# A nanobody against a bacterial fibronectin type-III domain

The nanobody covers a surface made mostly of loops, where an acidic, polar stretch lies beside a run of small, uncharged residues. The target is a bacterial protein containing a fibronectin type-III domain.

Target sequence: MRAYNAGGNSDFSNTASATTFTPPSPPPAPSGLTATAVSASQINLTWTDNSDNEDGFRIERKKGSGGIWSQITTVGAGVTAYSNTGLSRRTTYYYRVRAYNSGGNSNYSNQATAKTL

Starting nanobody: EVQLVESGGGLVQAGGSLRLSCAASGSISDSEKMRWYRQAPGKQRELVASIRSSGTIYYVDSVKGRFTISRDNAENTLYLQMNSLKPEDTAVYYCWDVVAGLIPKVYWGQGTQVTVSS

Backbone model:
Amino acid sequence: MRAYNAGGNSDFSNTASATTFTPPSPPPAPSGLTATAVSASQINLTWTDNSDNEDGFRIERKKGSGGIWSQITTVGAGVTAYSNTGLSRRTTYYYRVRAYNSGGNSNYSNQATAKTL
Amino acid sequence: EVQLVESGGGLVQAGGSLRLSCAASGSISDSEKMRWYRQAPGKQRELVASIRSSGTIYYVDSVKGRFTISRDNAENTLYLQMNSLKPEDTAVYYCWDVVAGLIPKVYWGQGTQVTVSS
């Protein structure tokens, strides 16, 4: 926990100011995630942004149906596309996306899958 | 390509008001969301207010009741009316726009300084 609250936060009442900040509610989840293989090494993602208060989106991927989800990147507020490059040829990847802000993460989108060429 | 130019910032005493404008170089009729962000010295940029093309509005708690976001599609301009200003509102204020399309595009303005003296 921060001792001071830069833009926000509130502990407690450690300031002379009457202003306190609470974390925003987490954003609603993205939807309509699609994955499209465009080469042997690239899959393009698009999704619908259902949020009015996100700081960005976290993109997770796993390699193969038995793989482990990991976060591969974040993108900024309002961004609804991502080009995932550097992938192995003829390989199936699964994706999910969630919005986030200082109040936390949304639920995940639907999963999307594509196989590189 | 859209350019966003903010204006209306300045120095104001606590309790005062300012109205910020963000003029877009093109039509904002296709802008799915427009927002104001602010960045105080030494701090991360933070959301202030958001307005959708549908008219749905979101404010962060610290500005609710004091700030009003609006957009005028005929004038291609986003506004932020800021009332009851406090020293903690001191920041550079940025206009932000996302334009609908096959791949939506996000644009940022250059910012306008708001300074609220106590």

All structures here are predictions, and every outcome comes from scoring their interfaces, with nothing measured. Numbering is sequential along each chain, not by an antibody scheme.

At the start, the binder's CDR1 and CDR2 face the target's acidic loop, Asp49 to Glu54, while CDR3 meets the target's Ala77 and Gly78. Every swap is in the binder. Each mutant is compared with the working design, the best so far, which is initially the starting nanobody.

## Around the acidic loop

What happens with Thr56 to Leu, Tyr58 to Thr and Ile103 to Thr? Tyr58 rests against the target's Asp52 and Asn53, Thr56 grazes that Asp52, and Ile103 has no lasting contact. The mutant scores far below the working design and cannot be placed reliably on the target. Losing the broad aromatic ring is a plausible cause, though the three swaps cannot be separated.

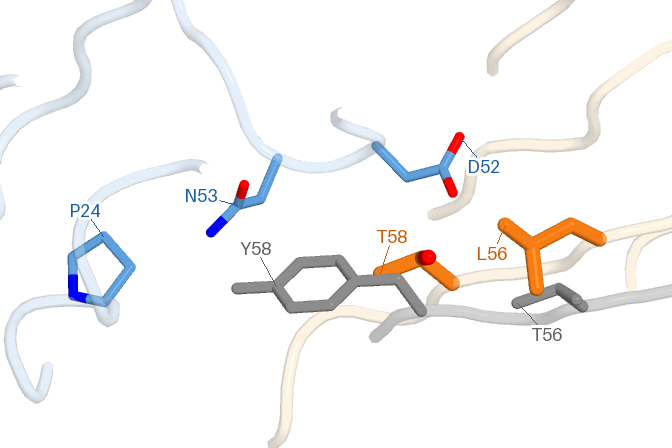
Tyr58 to Thr and Thr56 to Leu near the target's Asp52 and Asn53, with old side chains gray, new ones orange and target residues blue. Each close-up shows one of several predicted models, with close polar atoms joined by dashes; the text counts only contacts that most of the models share.

How do Arg52 to Asn and Tyr58 to Asn fare? The binder's Arg52 forms a salt bridge with the target's Asp52 and a hydrogen bond to its Ser51 backbone, while Tyr58 covers the same loop. Binding is predicted to be much worse, with no dependable pose. Asparagine can donate hydrogen bonds, but it probably replaces neither arginine's charge and reach nor tyrosine's flat face.

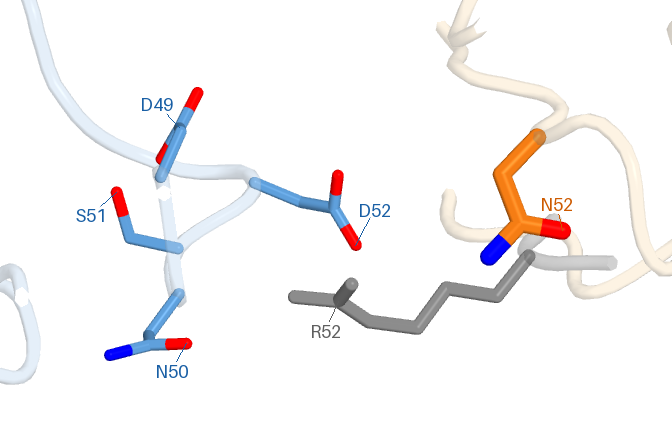
Arg52 to Asn beside the target's Asp49, Asn50, Ser51 and Asp52.

What about Lys33 to Arg with Trp96 to Val? Lys33 pairs with the target's Asp49 and Glu54 and hydrogen-bonds to its Ser51 backbone. Trp96 lies on the target's Ala77 and Gly78. The swaps are predicted to destabilize the complex greatly, leaving its arrangement uncertain. The charge survives, so the trouble may be arginine's bulkier tip, valine's much smaller surface, or both.

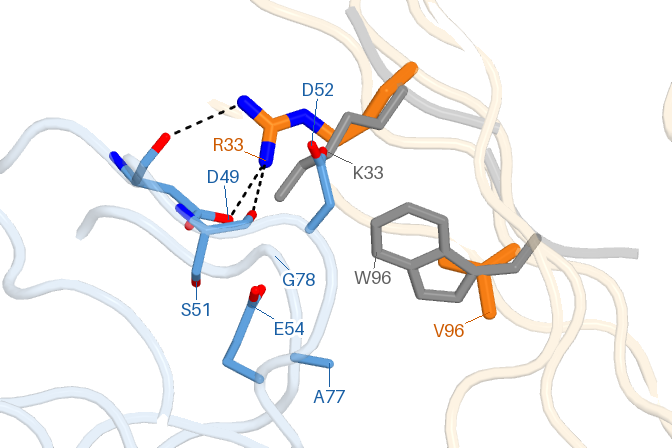
Lys33 to Arg and Trp96 to Val with the target's Asp49, Glu54, Ala77 and Gly78.

What follows from Tyr58 to Ser and Trp96 to Arg? These two rings contact the target at Asp52 and Asn53, and at Ala77 and Gly78, respectively. The mutant is far inferior by the score, and no trustworthy pose emerges. Small residues such as alanine and glycine leave backbone exposed for a ring to lie on, and a flexible, charged arginine may cover it poorly. Serine also removes most of the bulk at 58.

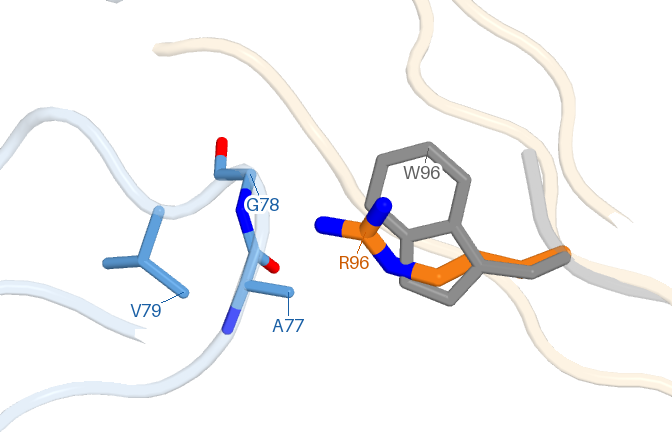
Trp96 to Arg, laid onto the earlier design's pose, near the target's Ala77, Gly78 and Val79.

How does the binder respond to Lys33 to Ser and Arg52 to Lys? Both original residues bond to the target's Ser51 backbone, and between them they pair with its Asp49, Asp52 and Glu54. The change is expected to hurt badly, and the binder's position becomes unclear. Serine removes one charge, while lysine keeps the other but offers fewer hydrogen-bonding directions than arginine. Either could loosen the network.

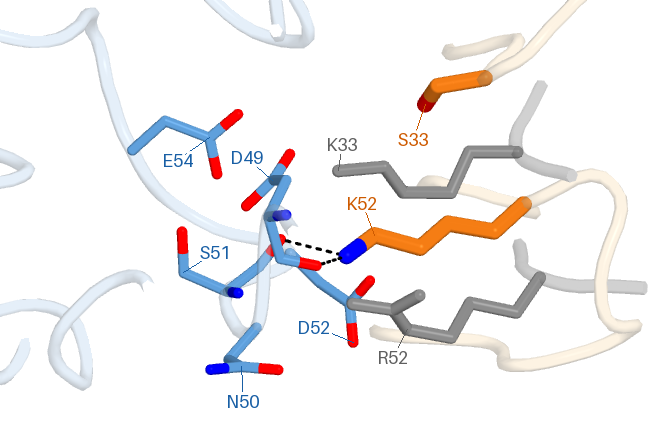
Arg52 to Lys and Lys33 to Ser facing the target's Asp49, Ser51, Asp52 and Glu54.

What comes of Arg52 to Ser with Tyr58 to Phe? Both original side chains meet the target's Asp52, one through a salt bridge and the other by lying against it. This mutant scores far lower and has no reliable placement. Phenylalanine keeps the ring, which makes the lost arginine the likelier cause, although tyrosine's hydroxyl may matter too.

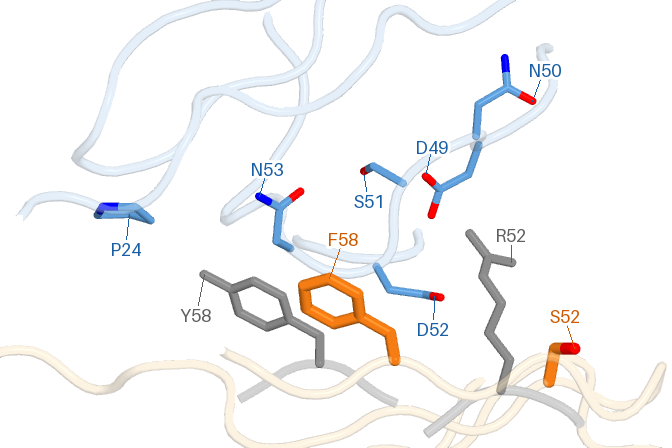
Arg52 to Ser and Tyr58 to Phe near the target's Ser51, Asp52 and Asn53.

What do Ser50 to Lys and Tyr58 to Thr do? The binder's Ser50 only brushes the target's Asp52, which Tyr58 contacts along with the target's Asn53. Predicted binding is far worse, and the modelled complex is doubtful. Extra positive charge might seem suited to an acidic loop, but lysine may lack room here, and the ring at 58 is lost at the same time.

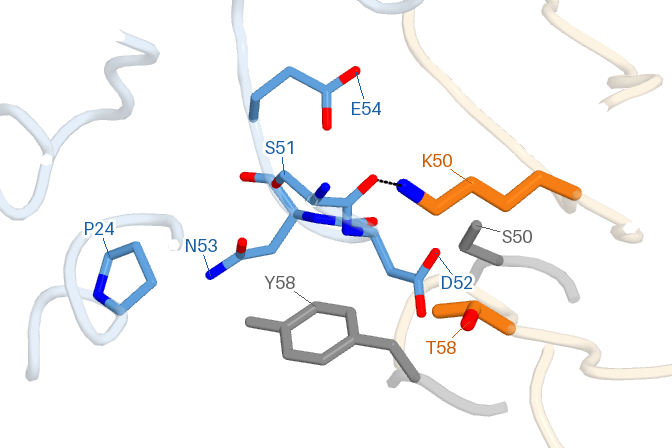
Ser50 to Lys and Tyr58 to Thr beside the target's Asp52, Asn53 and Glu54.

## The CDR1 side chains facing Glu54

Where do Arg35 to Ile and Pro104 to Lys lead? Arg35 forms a salt bridge with the target's Glu54 and a hydrogen bond to its Asp52 backbone. Pro104 skims the target's Thr80. The pair is predicted to destabilize the complex severely, with no convincing pose. Isoleucine can make neither of arginine's polar interactions, a likely cost, though the lysine could contribute.

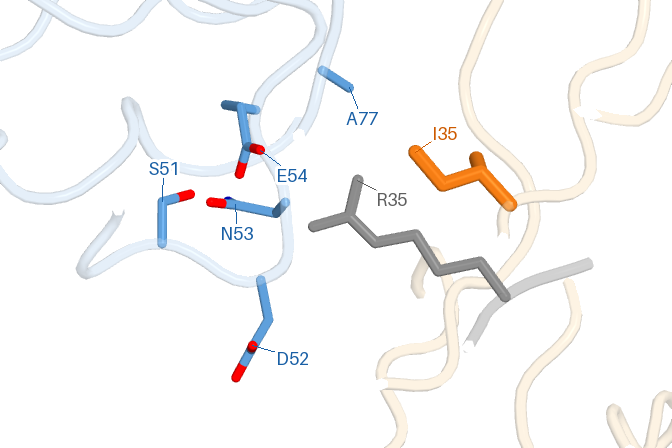
Arg35 to Ile near the target's Asp52, Asn53 and Glu54.

What is the effect of Lys33 to Gly, Tyr58 to Leu and Trp96 to Met? The original residues engage the target's Asp49, Ser51 and Glu54, its Asp52 and Asn53, and its Ala77 and Gly78, respectively. By the score, the mutant is greatly inferior, and its docking is uncertain. Glycine cannot form salt bridges, and leucine and methionine, though hydrophobic, may substitute poorly for flat rings.

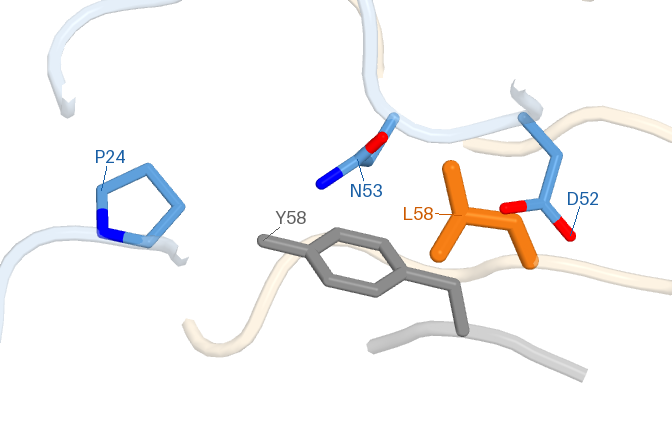
Tyr58 to Leu beside the target's Pro24, Asp52 and Asn53.

How about Lys33 to Gln with Thr56 to Gly? Lys33 links the target's Asp49, Ser51 and Glu54, whereas Thr56 has just a glancing contact with its Asp52. The mutant is predicted to bind much worse and finds no clear pose. Neutral glutamine probably cannot hold two carboxylates as lysine does, and glycine may also make CDR2 more flexible.

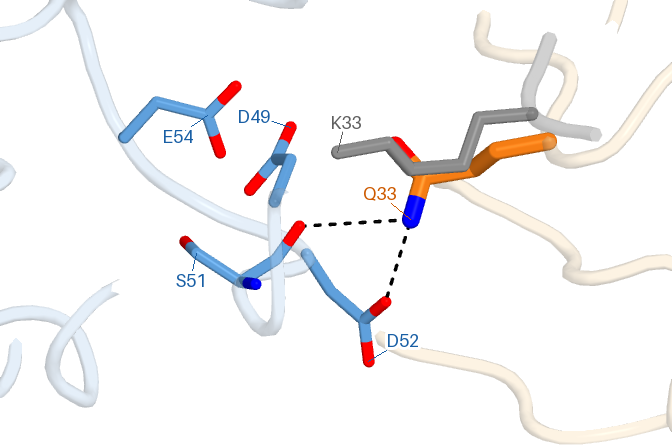
Lys33 to Gln facing the target's Asp49, Ser51 and Glu54.

What results from Arg35 to Lys and Tyr58 to His? Arg35 reaches the target's Glu54 and Asp52 backbone, and Tyr58 lies over its Asp52 and Asn53. These swaps are expected to hurt a great deal, and the pose is again unreliable. A positive charge and a ring both remain, which suggests that exact shape and hydrogen-bond geometry matter at one or both positions.

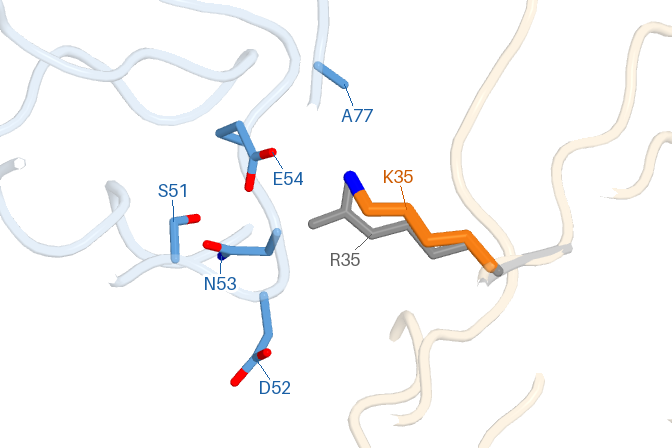
Arg35 to Lys, laid onto the earlier design's pose, near the target's Asp52 and Glu54.

## CDR3 and the rim of the interface

What happens with Ala100 to Pro and Leu102 to Ile? Neither of these CDR3 residues has a lasting contact with the target. The mutant scores above the working design and takes its place, carrying both swaps forward. Pro100 stays clear of the target, Ile102 grazes its Ala81, and the binder's Val98 now rests on the target's Gly78. These modest contacts explain little, but proline and the branched isoleucine may steady CDR3 in a useful shape.

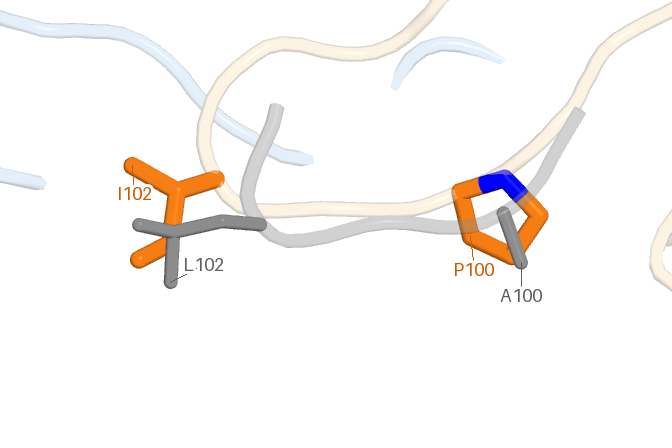
Leu102 to Ile and Ala100 to Pro, with the old binder laid onto the new pose and no target residue close enough to draw.

How do Ser29 to Ala, Asp30 to Asn and Thr56 to Arg fare? The first two positions make no regular target contact, and Thr56 brushes the target's Asp52. The swaps are predicted to stabilize the complex, and all three join the working design. Arg56 lies along the target's Asp52, forms a salt bridge with it and hydrogen-bonds to its Asn50 backbone. That makes it the likeliest contributor. Ala29 and Asn30 remain out of contact, though removing a negative charge may also help against an acidic surface.

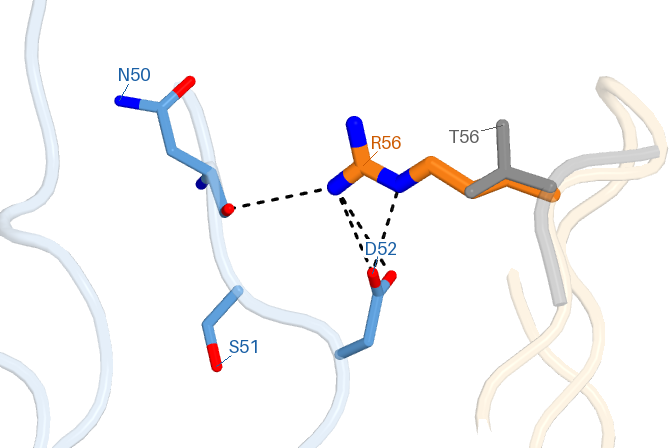
Thr56 to Arg beside the target's Asn50, Ser51 and Asp52.

What about Pro104 to Trp with Val106 to Glu? In the working design, Pro104 now sits against the target's Val79, which Val106 touches lightly. This mutant is predicted to bind better, so both swaps are kept. Trp104 maintains the contact with the target's Val79, while Glu106 has no steady partner. The binder's Lys33 gains a contact with the target's Gly78 as Val98 loses its own. Tryptophan may cover the hydrophobic valine more fully, but its share of the gain is unknown.

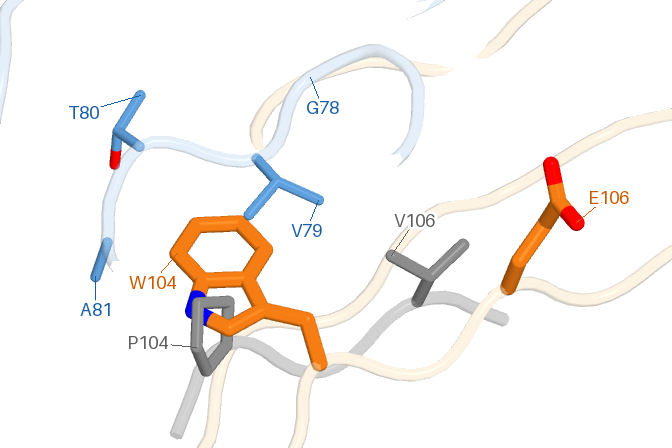
Pro104 to Trp and Val106 to Glu near the target's Gly78, Val79 and Thr80.

## Across both target loops

What follows from Arg35 to Asn, Ser50 to Arg and Trp104 to Ser? Arg35 pairs with the target's Glu54 and bonds to the backbone of its Asp52 and Glu54. Ser50 skims the target's Asp52, and Trp104 covers its Val79. The mutant scores far below the working design, which stays unchanged, and no dependable pose is found. An arginine at 50 may crowd the loop without replacing the bonds from 35, and serine offers the valine little hydrophobic surface.

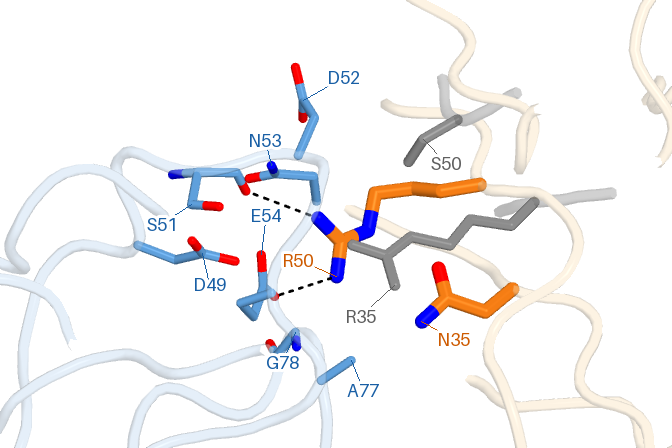
Ser50 to Arg and Arg35 to Asn near the target's Asp52, Asn53 and Glu54.

What comes of Arg56 to Thr, Ile102 to Val and Trp104 to Pro? Arg56 holds the target's Asn50 and Asp52, Ile102 now has no lasting contact, and Trp104 lies on the target's Val79. The mutant is far inferior by the score and is set aside. Thr56 only grazes the target's Asp52, losing the salt bridge and the hydrogen bond. Pro104 still meets the target's Val79, but Lys33 leaves its Gly78. The drop fits a role for Arg56, Trp104 or both, without isolating either.

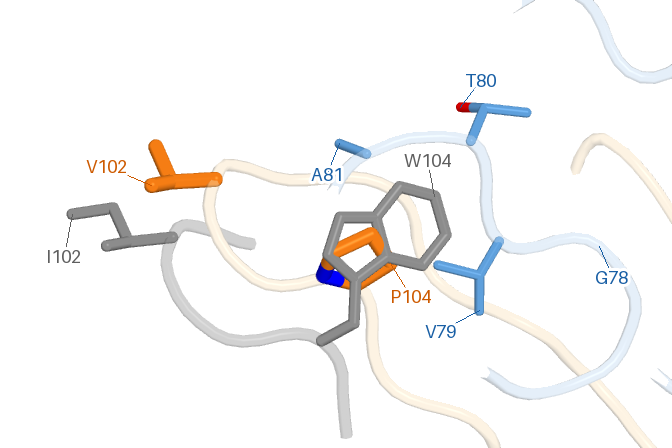
Trp104 to Pro and Ile102 to Val near the target's Val79, Thr80 and Ala81.

## What this target wants from a binder

The best design carries Ser29 to Ala, Asp30 to Asn, Thr56 to Arg, Ala100 to Pro, Leu102 to Ile, Pro104 to Trp and Val106 to Glu. It scores far above the start, and its interface is predicted with confidence.

Final nanobody: EVQLVESGGGLVQAGGSLRLSCAASGSIANSEKMRWYRQAPGKQRELVASIRSSGRIYYVDSVKGRFTISRDNAENTLYLQMNSLKPEDTAVYYCWDVVPGIIWKEYWGQGTQVTVSS

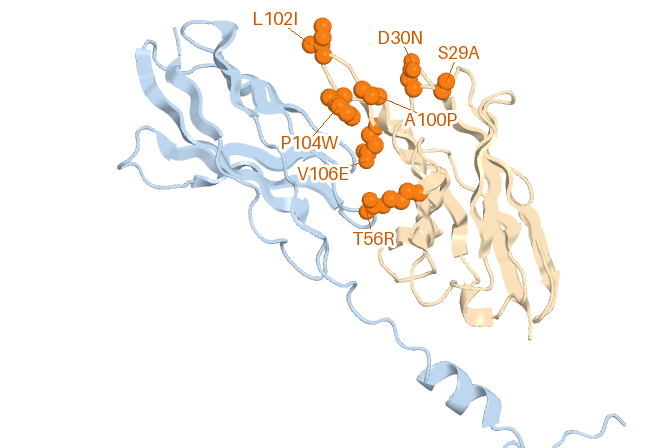
The whole final complex, with the target pale blue, the binder pale orange and side chains that differ from the start as orange spheres.

The predictions favor long, positive side chains that reach both the carboxylates and the backbone of the acidic loop. The binder's Lys33 pairs with the target's Asp49 and Glu54, Arg35 with its Glu54, Arg52 with its Asp49 and Asp52, and Arg56 with its Asp52.

They also favor broad rings: the binder's Tyr58 over the target's Asp52 and Asn53, Trp96 on its Ala77, and Trp104 on its Val79. In the framework, Leu47 meets the target's Asn53 and Lys43 its Phe21, though neither binder position was varied.

The predictions argue against replacing binder residues 33, 35, 52, 58 or 96, even with similar ones, and against long side chains at 50. Those swaps always came with others, so no single one is shown to be harmful alone. The predicted gains came from keeping that core and changing the positions around it.